# Reading an antibody interface on a sulfite reductase subunit

How can an antibody satisfy charged side chains, greasy patches and exposed backbone at once? That was the problem posed by this site on the bacterial dissimilatory siroheme-sulfite reductase gamma subunit-like protein, where an N-terminal tail, a glutamate-bearing helix and a strand lie together. Polar groups that give up water on binding need new partners, while nonpolar groups need a close fit.

Target sequence: MGYTIVALKEKIMEMYPEITQHGISVGLTFDEEKNAYIVKFEKGGQELITHLEKKDADDCMNNIKCVYLGVQVGQFIKNFQERK

Starting antibody Fv: VH: QVQLVESGGGVVRPGRSLRLSCAASGFTFSSYAMNWVRQAPGKGLEWVAYISSNGSLKVYRDSVKGRFTISRDDSKNTLYLQMNSLRTEDTAVYYCAREYSLLGLVDGDYADMGVWGLGTTVTVSS VL: DIVMTQSPLSLSVTPGEPASISCRSSQSLQSSRGIIFLDWYLQKPGHSPQLLIYLDGLRASGVPDRFSGSGSGTEYTLKISRVEAEDVGVYYCMQILEYPITFGQGTKLEIK

Here is the predicted structure of the unmutated complex.
Amino acid sequence: MGYTIVALKEKIMEMYPEITQHGISVGLTFDEEKNAYIVKFEKGGQELITHLEKKDADDCMNNIKCVYLGVQVGQFIKNFQERK
Amino acid sequence: QVQLVESGGGVVRPGRSLRLSCAASGFTFSSYAMNWVRQAPGKGLEWVAYISSNGSLKVYRDSVKGRFTISRDDSKNTLYLQMNSLRTEDTAVYYCAREYSLLGLVDGDYADMGVWGLGTTVTVSS
Amino acid sequence: DIVMTQSPLSLSVTPGEPASISCRSSQSLQSSRGIIFLDWYLQKPGHSPQLLIYLDGLRASGVPDRFSGSGSGTEYTLKISRVEAEDVGVYYCMQILEYPITFGQGTKLEIK
Repeated sequence: MGYTIVALKEKIMEMYPEITQHGISVGLTFDEEKNAYIVKFEKGGQELITHLEKKDADDCMNNIKCVYLGVQVGQFIKNFQERK
Repeated sequence: QVQLVESGGGVVRPGRSLRLSCAASGFTFSSYAMNWVRQAPGKGLEWVAYISSNGSLKVYRDSVKGRFTISRDDSKNTLYLQMNSLRTEDTAVYYCAREYSLLGLVDGDYADMGVWGLGTTVTVSS
Repeated sequence: DIVMTQSPLSLSVTPGEPASISCRSSQSLQSSRGIIFLDWYLQKPGHSPQLLIYLDGLRASGVPDRFSGSGSGTEYTLKISRVEAEDVGVYYCMQILEYPITFGQGTKLEIK
């Protein structure tokens, strides 16, 4: 047994405070075939869908390593801000 | 109106099987994770199993792992619990419950939270 | 497994008086942002459970404001400012931080 999806979402929100700062919604679900979480970032009708491998999510929740989403979050925020 | 209705309970001998159903209405069933929670006579609440909204993540309490299978059929708006190798300690009222949708629940509307069915009674006795 | 321990297990209250129910977790349920992974449920006699409080302090829809939740670390409290006859039942805390999802033993509230 491990962490809940609610707890994983909260960990992501903790790591990337810019998500809340920019009013971005985060959704999670699990994809068994890929052994990965599907991570959805959404704001203003725009979305970014990416994957977080279960190993990386587990490492993050165990305070081992938490690095894989920052570029994607940063790029999503940048793309939204450049939209007029 | 949002509604969950369980069925499939009954009286069975140990070692037999039952399949519980939970019919959902009044909301987009495919958007929500679901749980089974049980309550033995005169006892507290005990979580049994979880299934994610897309059905790909299933988690069980240890005492039912390998014997129970949670599943969903989104085309029928129905949640299932297949219970094999039933034991007397599985005797309980079984509730289905809609859990948080992770898409926006922490930052969104919680009005749909805490939807529980009426329960269906499973009695396992010799 | 996270063990949830409620106290008291039974509580008898005069109508109009306050009530307080405690829940202790075997590990912290609190995030660094202050999110607390704890819900409170009420099961009225003969009924299925109903959500009262989620994430420790947020009232579910339709729940009177005489119900409030608070806590930090490993200690959480449900308060009823003025108990009414309709508040009778068994109260459960529940953690949603990790699997298995676990409940406290329940606190039975009765009217004197």

Structures were computed rather than measured, as was each verdict on whether a mutation strengthened, weakened or maintained binding. Antibody residues are labelled VH or VL and numbered sequentially along each chain. Every step began from the incumbent, the best design so far.

## 1. VH Gly104 to Phe and VL Leu97 to Thr

VH Gly104 had no consistent target contact, while the backbone of VL Leu97 hydrogen-bonded to target Thr4. Predicted binding was reduced, and the starting design stayed. The variant could not be placed reliably on the target, so contacts offered no explanation, and neither mutation could be singled out.

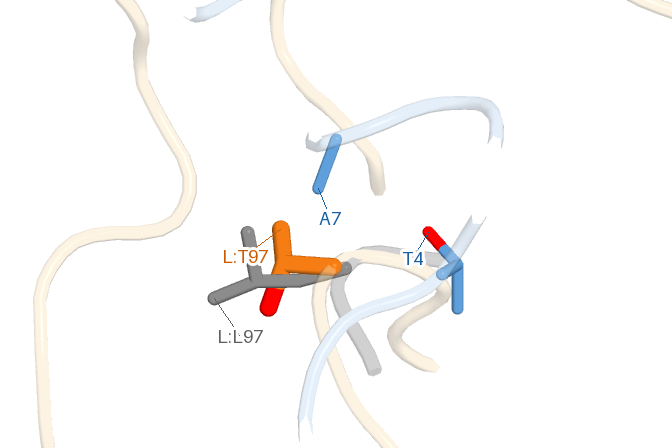
VL Leu97 to Thr near target Thr4 and Ala7, with the old side chain gray, the new one orange and target residues blue. In every panel, a dashed line is a polar contact in that particular model; the text counts only contacts that most of the models share.

## 2. VL Phe37 to Leu and VL Tyr99 to Gln

VL Phe37 lay against target Val6, Ala7 and Glu10. VL Tyr99 covered target Met1, Tyr3 and Thr4 and paired its backbone with Gly2. The variant scored below the incumbent and was dropped. Its binding geometry was uncertain, but removing both aromatic rings plausibly cost packing surface.

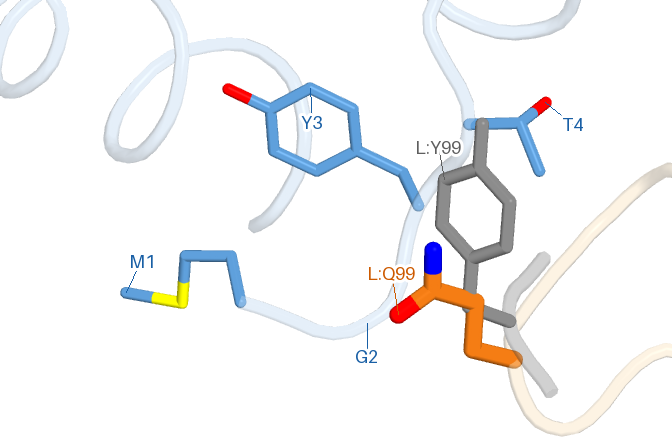
VL Tyr99 to Gln beside target Met1, Gly2, Tyr3 and Thr4.

## 3. VH Val106 to Gly and VH Ala111 to Val

In CDR-H3, VH Val106 only grazed target Lys9, and VH Ala111 had no regular partner. The modelled interface improved, and both mutations were carried forward. VH Val111 now packed against target Val6, while VH Gly106 brushed target Leu28 and Thr29. The added hydrophobic contact was a plausible cause, although the two mutations were not tested separately.

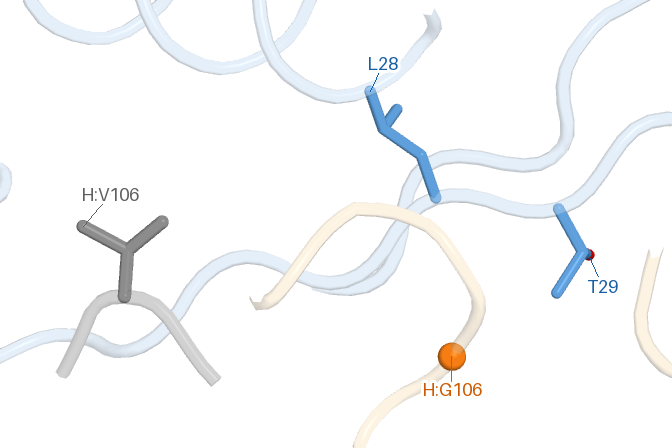
VH Val106 to Gly near target Leu28 and Thr29, with the old binder laid onto the new pose.

## 4. VL Leu97 to Val

VL Leu97, in CDR-L3, held target Thr4 through backbone hydrogen bonds. Predicted binding was greatly reduced, and leucine stayed. No dependable complex emerged. Valine, like the threonine of step 1, branches at the beta carbon, which may disturb the backbone geometry those bonds require.

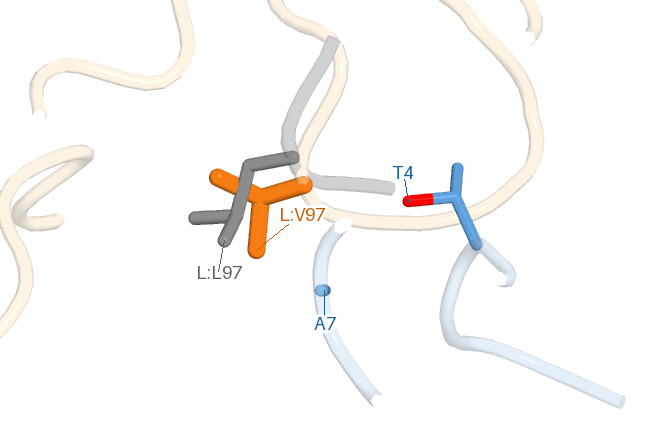
VL Leu97 to Val near target Thr4 and Ala7.

## 5. VH Tyr110 to Ser

Despite its size, VH Tyr110 made only glancing contact with target Val6. The serine variant scored above the incumbent and replaced it. VH Ser110 lightly touched target Ile5 and Val6, and elsewhere VH Ser56 gained a hydrogen bond to the backbone of target Glu32. Removing an underused ring may have let the neighbouring loops settle closer.

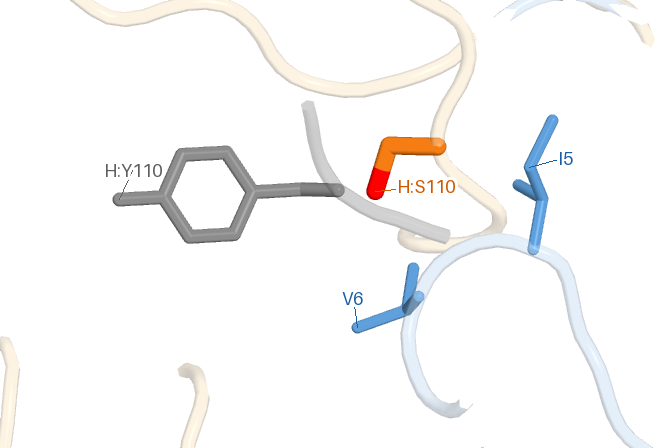
VH Tyr110 to Ser near target Ile5 and Val6, with the old binder laid onto the new pose.

## 6. VH Asp109 to His

In the incumbent, VH Asp109 rested against target Ile5 and made a backbone-to-backbone hydrogen bond with target Leu28. The modelled interface deteriorated sharply, and the mutation was discarded. Histidine lost those contacts and merely grazed target Lys9, while VH Ser56 lost its packing on target Phe30 and its bond to Glu32. Aspartate probably supported a loop shape that presented the backbone to the strand.

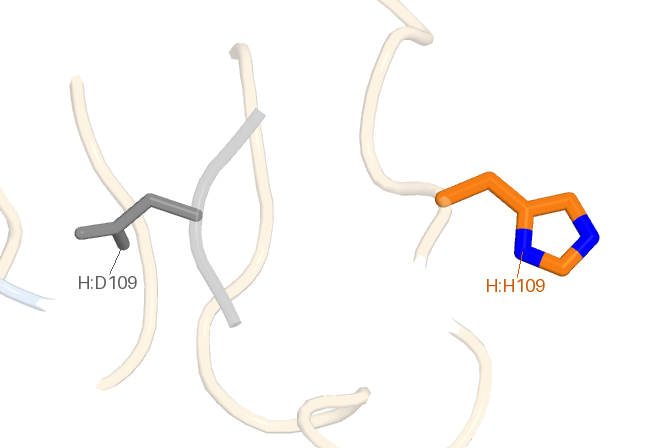
VH Asp109 to His, with the old binder laid onto the new pose and no target residue close enough to draw.

## 7. VH Asp109 to Tyr and VL Tyr99 to Ile

VH Asp109 engaged target Ile5 and Leu28, and VL Tyr99 lay along the target's N-terminal tail. The pair scored far below the incumbent, which stood. No trustworthy arrangement was found; either anchor, or both, may have been disrupted.

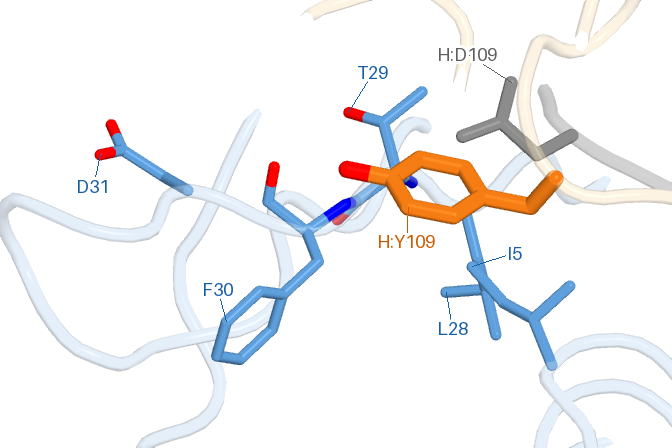
VH Asp109 to Tyr near target Ile5 and Leu28 through Asp31, with the variant laid onto the earlier pose.

## 8. VH Asp109 to His and VH Ser110 to Ile

VH Asp109 bonded to target Leu28, while VH Ser110 skimmed target Ile5 and Val6. Predicted binding fell steeply, and neither mutation was kept. The variant's placement was unresolved. Histidine alone had been costly in step 6, and isoleucine did not rescue it.

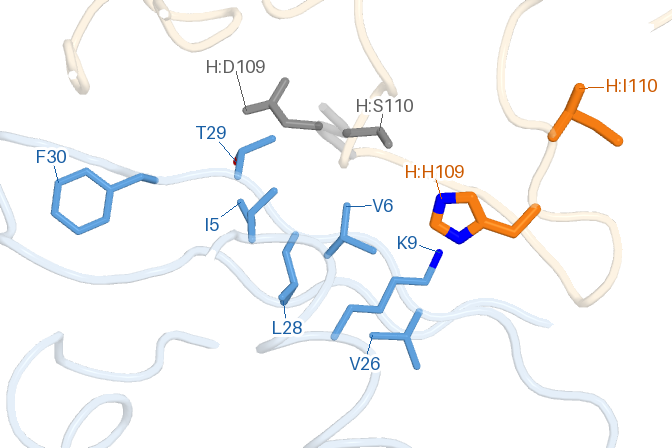
VH Asp109 to His and Ser110 to Ile near target Ile5, Val6, Lys9 and Leu28, with the variant laid onto the earlier pose.

## 9. VH Ser56 to Gly and VH Asp109 to Pro

VH Ser56 sat against target Phe30 through Glu32, hydrogen-bonding to the backbone at both ends, and VH Asp109 met the same strand at Leu28. The combination was expected to hurt binding severely and was rejected. Without a reliable model, chemistry offered only a guess: glycine lacks serine's hydroxyl, and proline restricts the backbone and has no amide hydrogen to donate.

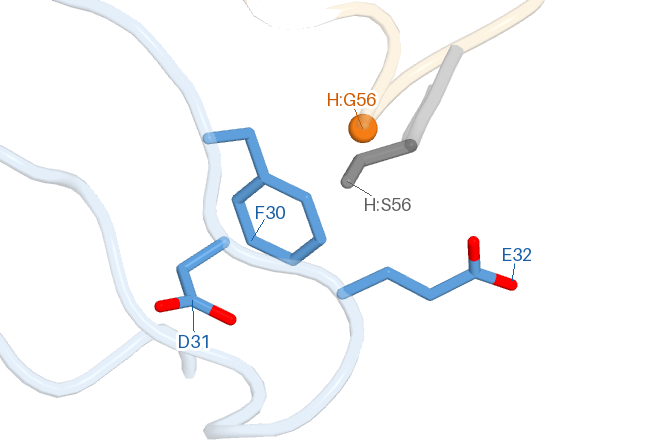
VH Ser56 to Gly beside target Phe30, Asp31 and Glu32.

## 10. VL Ser31 to Lys and VL Glu98 to Asp

VL Ser31 touched and hydrogen-bonded to target Glu10, whereas VL Glu98 only skirted target Gly2, Tyr3 and Thr4. The variant scored far below the incumbent and was set aside. Its contacts were too uncertain to explain the loss or divide it between the mutations.

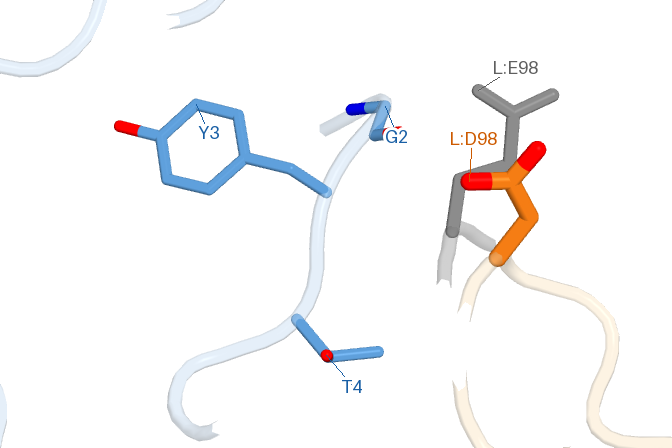
VL Glu98 to Asp near target Gly2, Tyr3 and Thr4.

## 11. VL Ser32 to Ile and VL Pro100 to Val

VL Ser32 hydrogen-bonded to target Glu14 through both backbone and side chain; VL Pro100 by now had no persistent contact. Predicted binding was much reduced, so the incumbent remained. No clear binding mode appeared. Isoleucine cannot replace a hydroxyl beside a carboxylate, and losing proline may also have loosened CDR-L3.

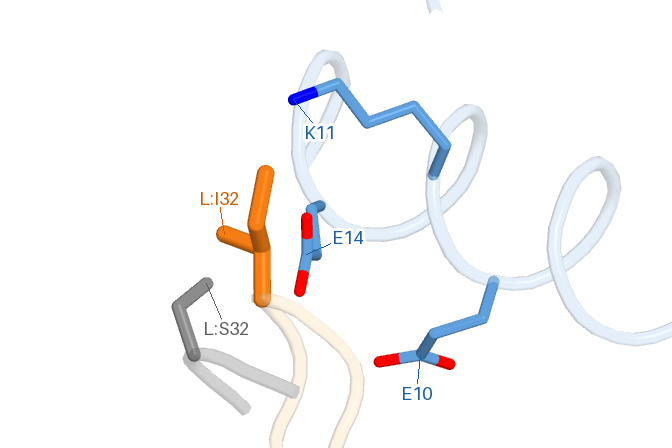
VL Ser32 to Ile near target Glu10, Lys11 and Glu14, with the variant laid onto the earlier pose.

## 12. VH Gly106 to Val and VL Ile35 to Leu

VH Gly106 had no lasting contact in the incumbent, and VL Ile35 leaned on target Glu10. Predicted binding improved, and this variant became the incumbent. The restored VH Val106 brushed target Gly27 and Glu42, while VL Leu35 still met target Glu10. These contacts did not clearly explain the gain, but the result showed that the glycine from step 3 was dispensable here.

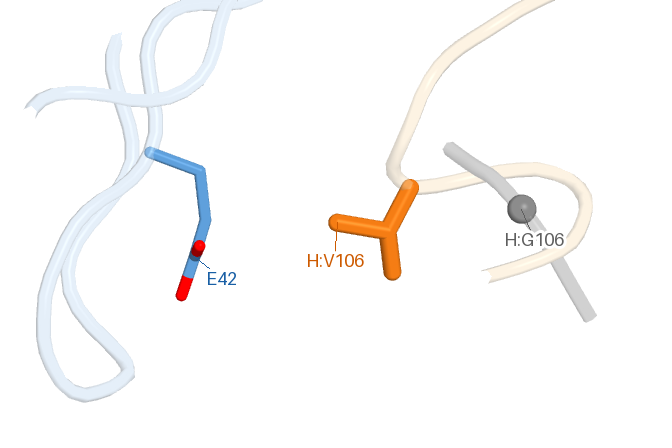
VH Gly106 to Val near target Glu42, with the old binder laid onto the new pose.

## 13. VL Ser31 to Lys

VL Ser31, a hydrogen-bond partner of target Glu10, was now mutated alone. The modelled interface deteriorated markedly, and serine was retained. Lysine still packed against Glu10 but lost the hydrogen bond, and VH Ser56 lost its bond to target Glu32. A short, well-placed hydroxyl apparently suited this carboxylate better than an opposite charge on a long chain.

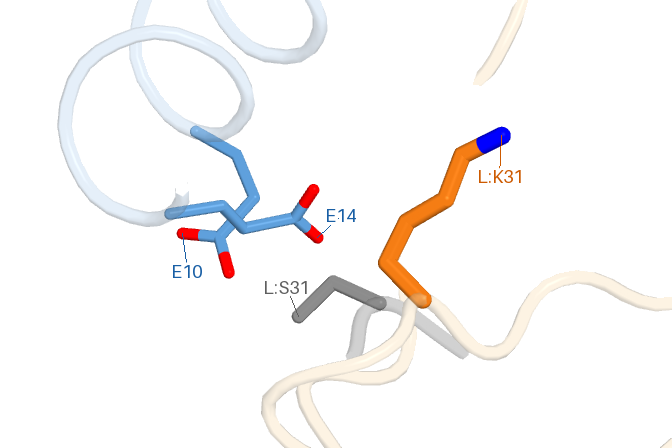
VL Ser31 to Lys near target Glu10 and Glu14.

## 14. VH Leu102 to Phe and VH Asp109 to Gly

VH Leu102 no longer contacted the target consistently, while VH Asp109 still held target Ile5 and Leu28. The variant scored far below the incumbent and was dropped. VH Phe102 found no stable partner, VH Gly109 only grazed target Ile5 and Val6, and the bonds to target Leu28 and Glu32 disappeared. The resemblance to step 6 suggested that position 109 needed more than small size, though phenylalanine may have contributed.

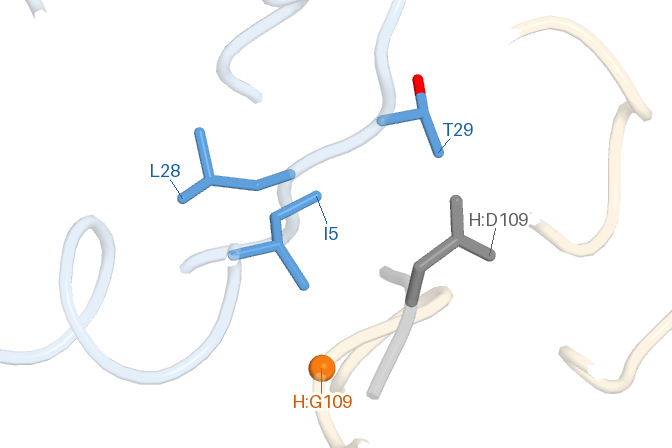
VH Asp109 to Gly near target Ile5, Leu28 and Thr29.

## 15. VH Leu57 to Ile

VH Leu57 nestled against target Met1 and Phe30. Its isomer was expected to hurt binding, so leucine stayed. Isoleucine kept those partners, but neighbouring VH Ser56 lost its contact with target Asp31 and its bond to Glu32. Moving the branch nearer the backbone may have nudged CDR-H2 out of position.

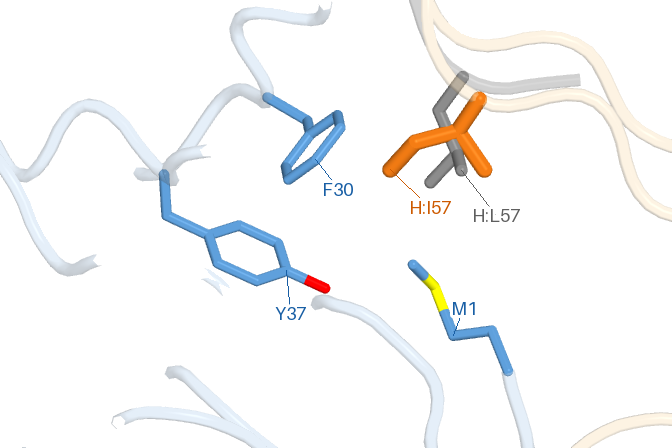
VH Leu57 to Ile near target Met1, Phe30 and Tyr37.

## 16. VL Arg33 to Asn

VL Arg33 formed a salt bridge with target Glu10, lay across Met13 and Glu14, and hydrogen-bonded to Thr20. Predicted binding was sharply reduced, and arginine was kept. Asparagine scarcely reached target Glu14; VL Ser31 also lost hold of target Glu10, and VH Ser56 lost its bond to target Glu32. Arginine's length and charge probably both mattered.

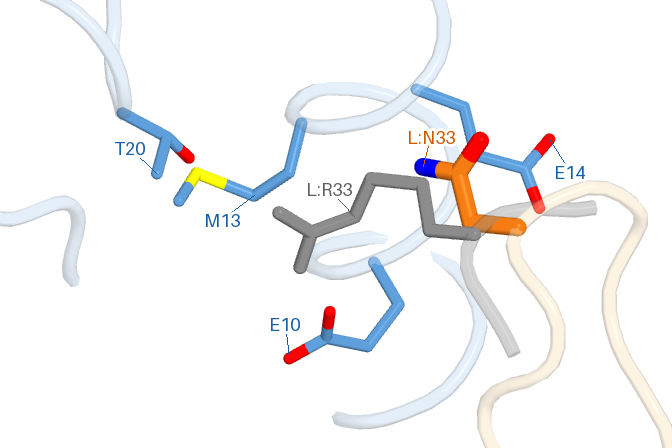
VL Arg33 to Asn near target Glu10, Met13, Glu14 and Thr20.

## The resulting design

The best design was that of step 12, whose predicted binding was far better than the start's and whose interface was modelled with confidence. Its net mutations were VH Tyr110 to Ser, VH Ala111 to Val and VL Ile35 to Leu.

Final sequence: VH: QVQLVESGGGVVRPGRSLRLSCAASGFTFSSYAMNWVRQAPGKGLEWVAYISSNGSLKVYRDSVKGRFTISRDDSKNTLYLQMNSLRTEDTAVYYCAREYSLLGLVDGDSVDMGVWGLGTTVTVSS VL: DIVMTQSPLSLSVTPGEPASISCRSSQSLQSSRGLIFLDWYLQKPGHSPQLLIYLDGLRASGVPDRFSGSGSGTEYTLKISRVEAEDVGVYYCMQILEYPITFGQGTKLEIK

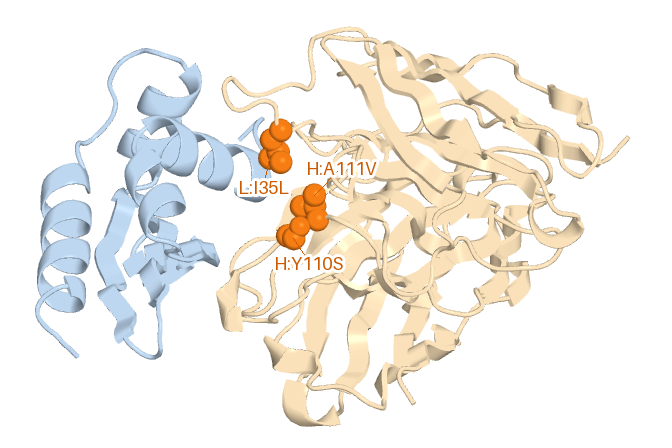
The whole final complex, with the target pale blue, the binder pale orange and side chains that differ from the start as orange spheres.

## What this target wants

At the helix, the predictions favored a long, positive arginine at VL 33 and a small hydroxyl at VL 31, both addressing target Glu10. VL Ser32 bonded to target Glu14, and VL Leu35 and Phe37 supplied packing, although these were tested only in pairs.

Along the strand, they favored aspartate at VH 109, with its backbone paired to target Leu28, and leucine at VH 57 beside the hydrogen-bonding VH Ser56. Nearby, small serine was preferred to tyrosine at VH 110, and valine at VH 111 came with a predicted gain. At the tail, the favored design kept VL Leu97 and the aromatic VL Tyr99, whose backbones met target Thr4 and Gly2.

The predictions argued against beta-branching at VL 97 or VH 57, replacing VH Asp109, exchanging VL Arg33 for a short neutral residue, and trading a well-placed hydroxyl for lysine simply because the surface is acidic.